# Designing a minibinder against a Geothrix hemerythrin family protein

The target, a hemerythrin family protein from Geothrix or possibly one domain of it: MSMVIWNPAWETGIPLIDQQHQALLAQFEALLVAIHENHPDDRIPPLLQFLADYVETHFALEEGLMQVADYPGFAGHKAIHDRMRARVGQLVEAARGNPATLTEEVIDFLTDWLLRHINEEDRRMAQHVHHAGGTQARPESGIVP

The starting binder, 63 residues long: GFEAFQKRVFDEFDRLVAAFTKAILASGLSELEKINRISNFYTRQMVKAVMASGRYRKALEAQ

Folding the sequences together gives this model.
């Protein structure tokens, strides 16, 4: 049984963004598997290191695309990114004390990232980026299996 | 024991996902909306099942 499956509705149609989102999904699934197999503590430190690197590179790419496209939602989207950067920093710092206590917080954070941020904010951004590059939405924009 | 509890949790997960999927597929929603709702529900239920089993195992180890 796969614990997490890529949702085609999450596709932005921007290949590098979609690849980075799939990498995040793989980390989320690895943590769920580790919880199911009763060894989550092994996964928390490398996952948090992944997230610390990821929020810097991935969010900067999205913010750059939004700025180039004159995305009217940029300030709101960046504010969400800044809160997520701060939250990752808090989790990284807490893990230096006792990473075993963080499993639920990390799961909740990743679940909200997938089901809210990617599903809503990143897709809305991607729709604007595609419109800025053309006169109409592409047929494949985030939908076709 | 733990294995019986885990089985009950994942049997319920399977029932809930199957019932929700059937209801969504029978709806008038667009294909994208169907995929999105089914996938979000699956993910929420999987997280609940995995975390419930993990909490129960941790509680047994503390006894």

The binder's second helix makes most of the starting interface. It runs from the target's N-terminal segment, around Asn7 to Ala9, across a hydrophobic surface including Phe28, Ile35 and Leu115, to Glu104 and Asn38. All structures and binding outcomes here are computed from modelled interfaces, not measured.

Each step makes replacements in the reference, the best design so far, which is initially the starting binder.

## Step 1

Binder Thr43 packs against target Phe28 and Leu115. How does T43W affect binding?

Result: Predicted binding is weaker. The tryptophan keeps both partners and adds target Val4, Trp10, Leu25 and Leu114. More contact brings no benefit, perhaps because the ring crowds the site.

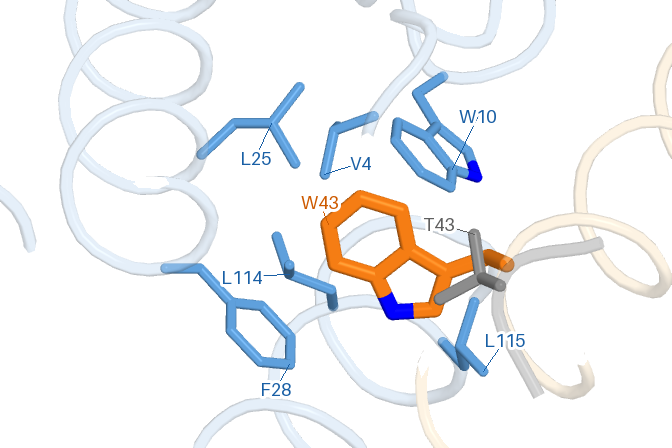
T43W near target Trp10, Phe28 and Leu115, with the old side chain gray, the new one orange and target residues blue. Throughout, dashed lines are the polar contacts of just the one model drawn; some don't hold up in repeat predictions, and the text doesn't count them.

## Step 2

Binder Ser39 touches target Asn7, and binder Met46 rests on target Met3. What follows from S39H+M46L?

Result: Predicted affinity is higher, and this design becomes the reference. His39 keeps the contact, hydrogen bonds to the backbone of target Ile5 and packs against target Trp10. Leu46 stays on target Met3. Histidine's polar ring plausibly suits this mixed surface, though either replacement could contribute.

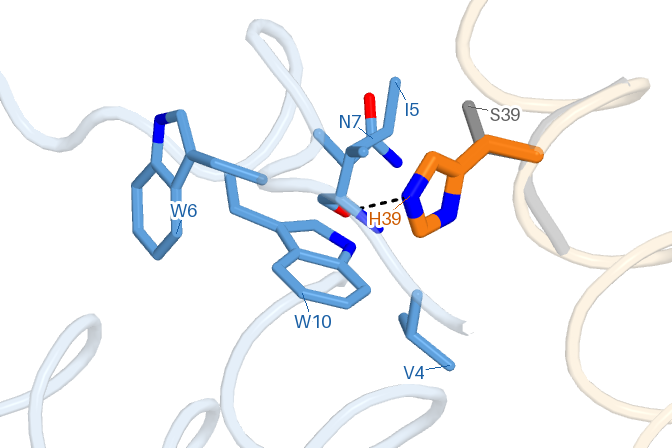
S39H beside target Ile5, Asn7 and Trp10.

## Step 3

Binder Gln6, in the first helix, only grazes target His36. What does Q6Y do?

Result: Predicted binding is much weaker. The tyrosine packs against target His36 and hydrogen bonds to it, but binder Phe10 loses that partner and binder Val47 loses target Leu32. The new ring may displace more useful packing.

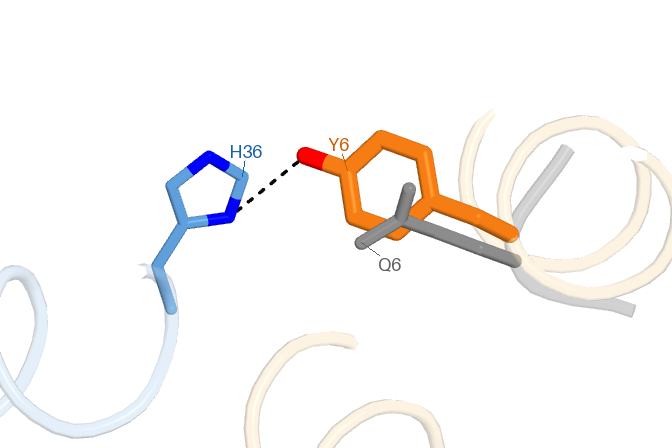
Q6Y beside target His36.

## Step 4

Binder Asn40 lies against target Leu115. How does N40L fare?

Result: Predicted affinity is lower. The leucine leaves target Leu115 and merely brushes target Asn119. Asparagine may fit this partly polar spot better, despite its hydrophobic neighbor.

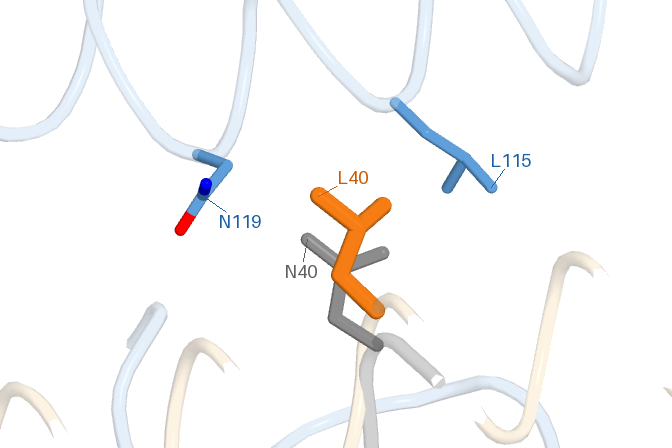
N40L near target Leu115 and Asn119.

## Step 5

Binder Arg57 hydrogen bonds to the backbone of target His36 and packs against target Asn38. What happens with R57I?

Result: Predicted binding weakens sharply. Isoleucine still touches target Asn38 but cannot make the hydrogen bond. That loss may contribute, as may the fit of a shorter, branched side chain.

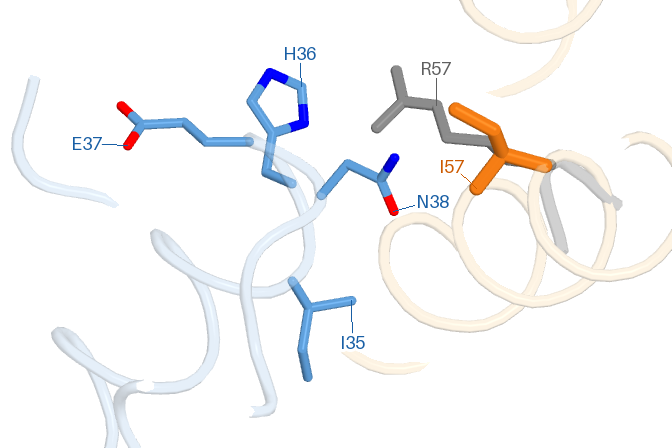
R57I near target His36 and Asn38.

## Step 6

Binder Leu32 covers target Pro8 and Ala9, while binder Asn40 meets target Leu115. What is the effect of L32I+N40K?

Result: Predicted affinity is far lower. Ile32 only skims target Arg123, and Lys40 finds no stable partner. Binder Ile35 and Asn36 also lose contacts, suggesting that this end of the helix loosens. Either replacement could be responsible.

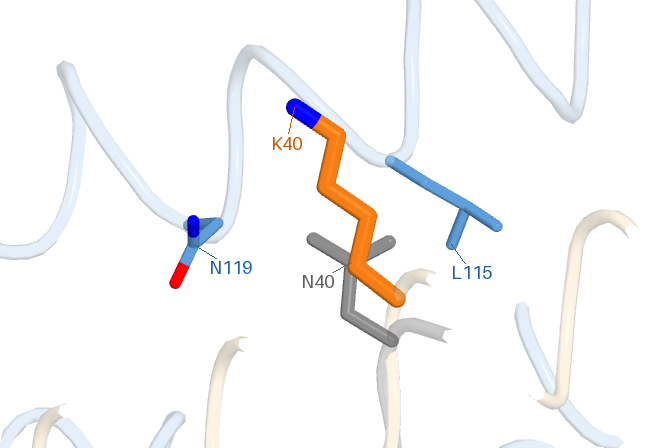
N40K near target Leu115 and Asn119.

## Step 7

Binder Ile35 packs against target Pro8. How does I35K change things?

Result: The predicted binding is far weaker. Lysine gives up the proline and scarcely reaches target Asn7. A compact hydrophobic group probably covers the proline ring better than a flexible, charged one.

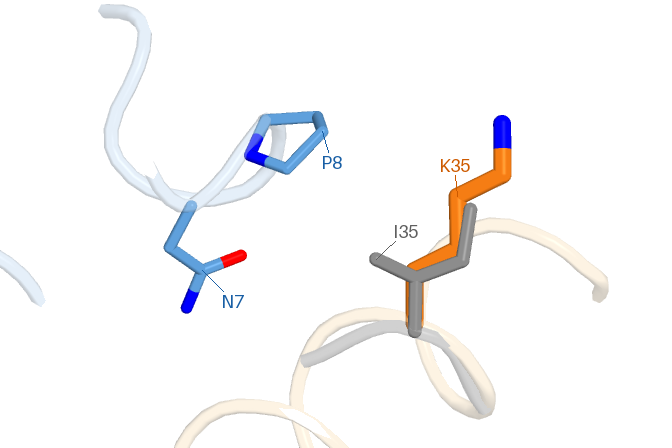
I35K near target Asn7 and Pro8.

## Step 8

Binder Arg55 forms a salt bridge with target Glu104. What comes of R55K?

Result: Predicted affinity is essentially unchanged, and the reference stays. Lysine keeps the salt bridge, so either positive side chain seems to serve.

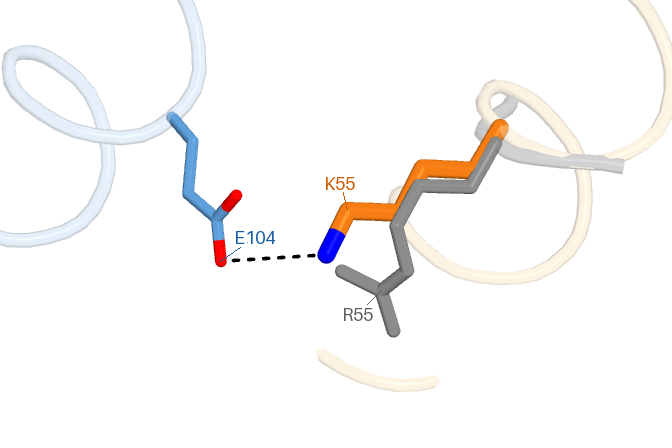
R55K beside target Glu104.

## Step 9

Binder Thr43 contacts target Phe28 and Leu115, and binder Met51 lies against target Ile35, Glu104 and Ile107. How does T43M+M51R fare?

Result: Predicted binding is much weaker. The binder has no reliable placement, so new contacts cannot be read. Added bulk at 43 or a charge among the isoleucines could be the cause.

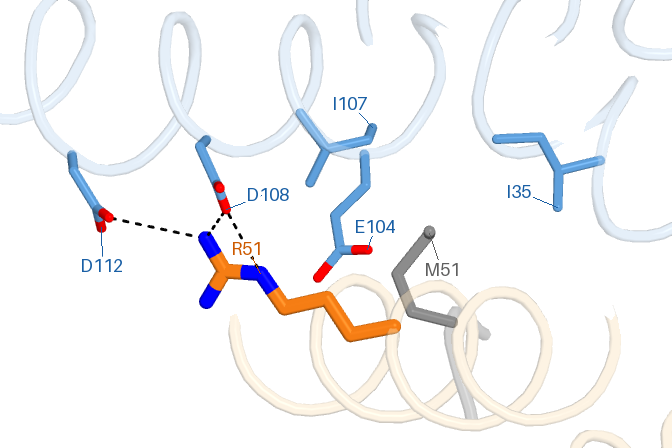
M51R near target Ile35, Glu104 and Ile107.

## Step 10

Binder Arg44 pairs with target Asp112 and leans on target Leu115. Binder Val47 touches target Phe28 and Leu32. What does R44K+V47K do?

Result: Predicted affinity drops steeply, and the binding arrangement is uncertain. Burying lysine against hydrophobic residues at 47 seems the likelier problem, since position 44 keeps its charge, but neither replacement is tested alone.

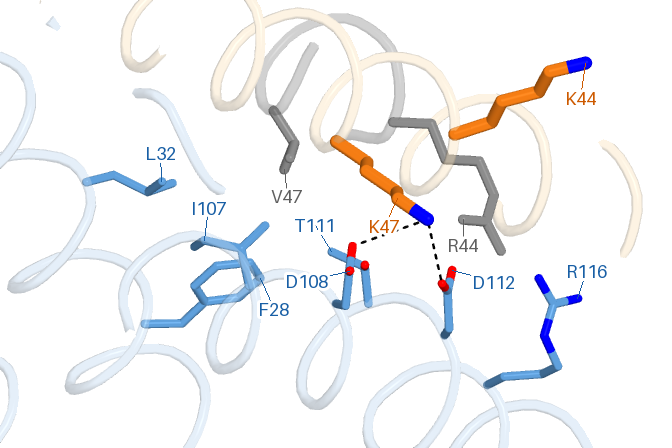
R44K+V47K near target Phe28, Leu32 and Asp112.

## Step 11

Binder Leu32 sits on target Pro8 and Ala9, and binder Arg55 pairs with target Glu104. What follows from L32M+R55Y?

Result: Predicted binding is far weaker, with no dependable model of the complex. Tyrosine cannot form the salt bridge, a plausible explanation that this pair does not isolate.

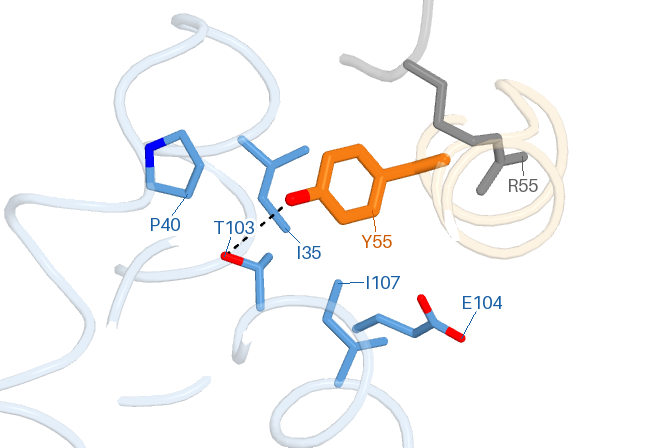
R55Y near target Thr103, Glu104 and Ile107.

## Step 12

Binder Asn40 touches target Leu115, binder Leu46 touches target Met3, and binder Met51 spans target Ile35, Glu104 and Ile107. What happens with N40D+L46I+M51L?

Result: Predicted affinity is much lower. Asp40 and Ile46 keep their partners, but Leu51 loses target Ile35. Binder Ile35, Asn36 and Tyr42 also lose contacts with the target's N-terminal segment. Shorter reach at 51, altered branching at 46 or the new charge at 40 could each unsettle the helix.

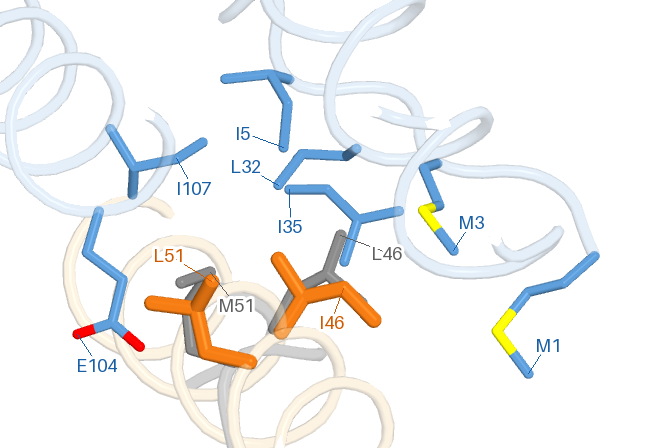
L46I+M51L near target Met3, Ile35, Glu104 and Ile107.

## Step 13

Binder Gly54 has no consistent contact with the target. How does G54W affect binding?

Result: Predicted binding is stronger, making this the new reference. The tryptophan packs against target Ile35, Pro40, Thr103 and Glu104, and binder Asn40 gains a hydrogen bond to target Asn7. The ring probably fills space that glycine leaves empty, and replacing glycine may also steady the helix.

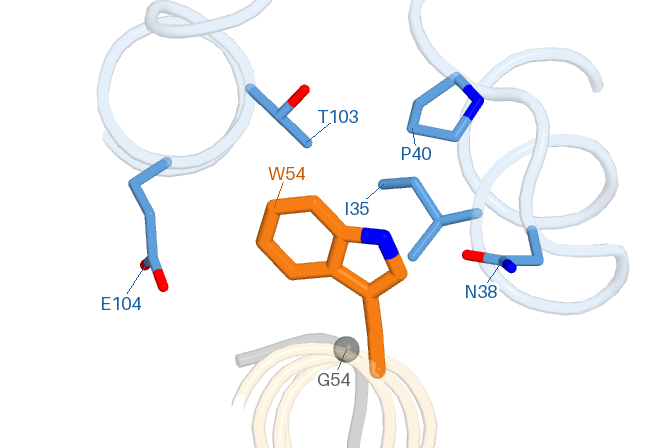
G54W near target Ile35, Pro40, Thr103 and Glu104.

## Step 14

In this reference, binder Gln6 grazes target His36, binder Phe10 touches target Met1 and His36, and binder Thr43 contacts target Ile5. What does Q6N+F10Y+T43D do?

Result: Predicted affinity falls a long way. Asn6 has no steady partner, Tyr10 keeps only target Met1, and Asp43 stays on target Ile5. Losing the histidine contacts or placing a charge in hydrophobic surroundings may explain the fall.

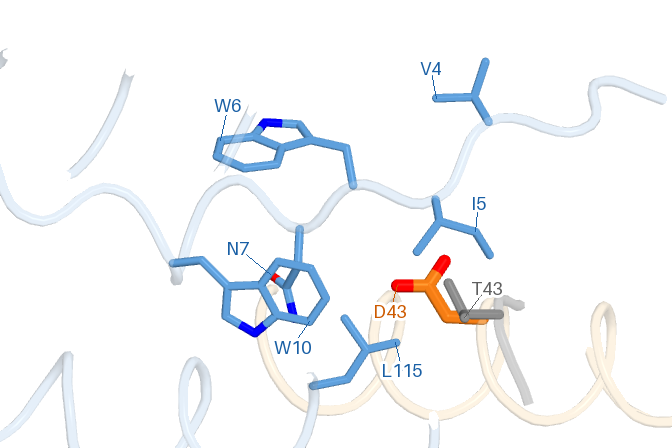
T43D near target Ile5, Trp10 and Leu115.

## Step 15

Binder Arg15 makes no lasting target contact. Binder Leu32 now touches only target Ala9, and binder Arg57 only target Asn38. How does R15K+L32M+R57F fare?

Result: Predicted affinity is higher, and the design becomes the reference. Met32 covers both target Pro8 and Ala9, Phe57 rests on target Asn38, and Lys15 remains without a partner. Methionine's reach may help, but several contacts elsewhere disappear, so the contacts do not fully explain the gain or assign it to one replacement.

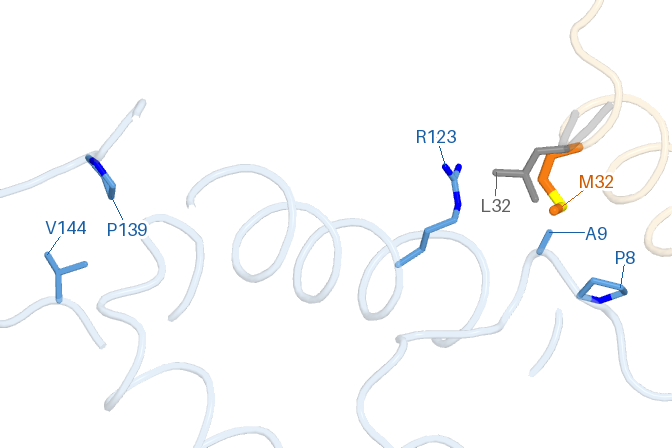
L32M near target Pro8 and Ala9.

## Step 16

Binder Met32 covers target Pro8 and Ala9, binder His39 engages target Ile5, Asn7 and Trp10, and binder Phe57 meets target Asn38. What is the effect of M32L+H39S+F57R?

Result: Predicted binding is weaker. Leu32 loses target Pro8, Ser39 keeps only target Asn7, and Arg57 stays on target Asn38. Despite gains elsewhere, the reduced hold on the target's N-terminal segment may account for the decline.

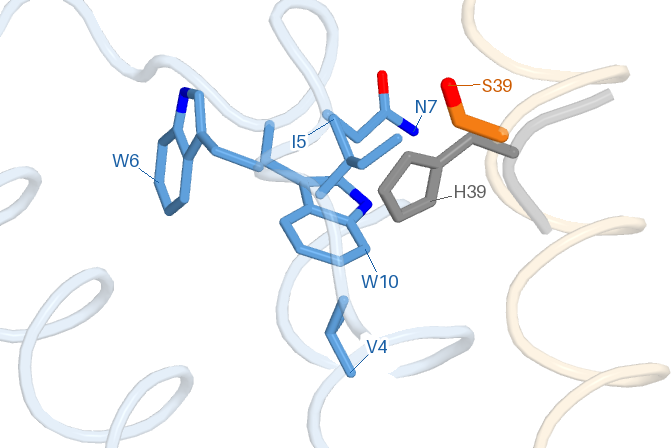
H39S beside target Ile5, Asn7 and Trp10.

## The resulting design

The best design comes from step 15 and carries R15K+L32M+S39H+M46L+G54W+R57F. Its interface is modelled with confidence, and its predicted binding is much stronger than the starting binder's.

Its sequence: GFEAFQKRVFDEFDKLVAAFTKAILASGLSEMEKINRIHNFYTRQLVKAVMASWRYFKALEAQ

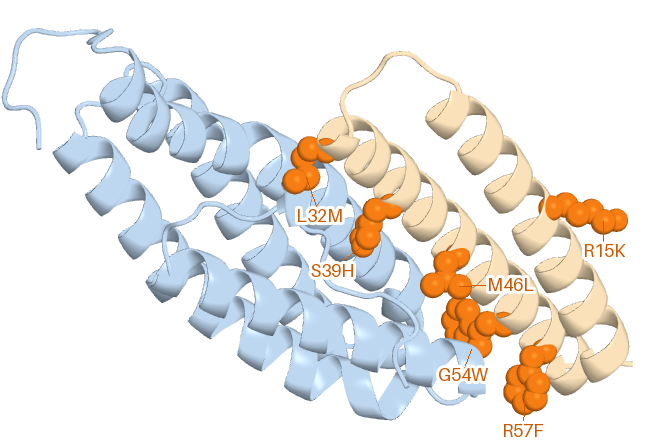
The final complex, with the target pale blue, the binder pale orange and side chains that differ from the start as orange spheres.

## What this target wants

The predictions favor a helix that covers the target's N-terminal segment with binder Met32, Ile35 and Asn36, plus His39 to combine ring packing with a backbone hydrogen bond. In the middle, they favor asparagine at binder position 40, a small uncharged residue at 43, and hydrophobic side chains at 46, 47, 50 and 51 against target Met3, Phe28, Leu32, Ile35 and Ile107.

Farther along, they favor tryptophan at binder position 54, beside target Pro40, and arginine or lysine at 55, facing target Glu104. Binder Arg44 supplies another salt bridge, to target Asp112, and phenylalanine at 57 is compatible with target Asn38. Support for Met32, His39, Leu46 and Phe57 comes only from combined replacements.

The predictions argue against tyrosine at binder position 6, lysine at 35, leucine at 40, tryptophan at 43 and isoleucine at 57. Less directly, they disfavor charges at 43, 47 and 51 and losing the charge at 55. Added bulk appears useful where it fills vacant space without disturbing existing packing.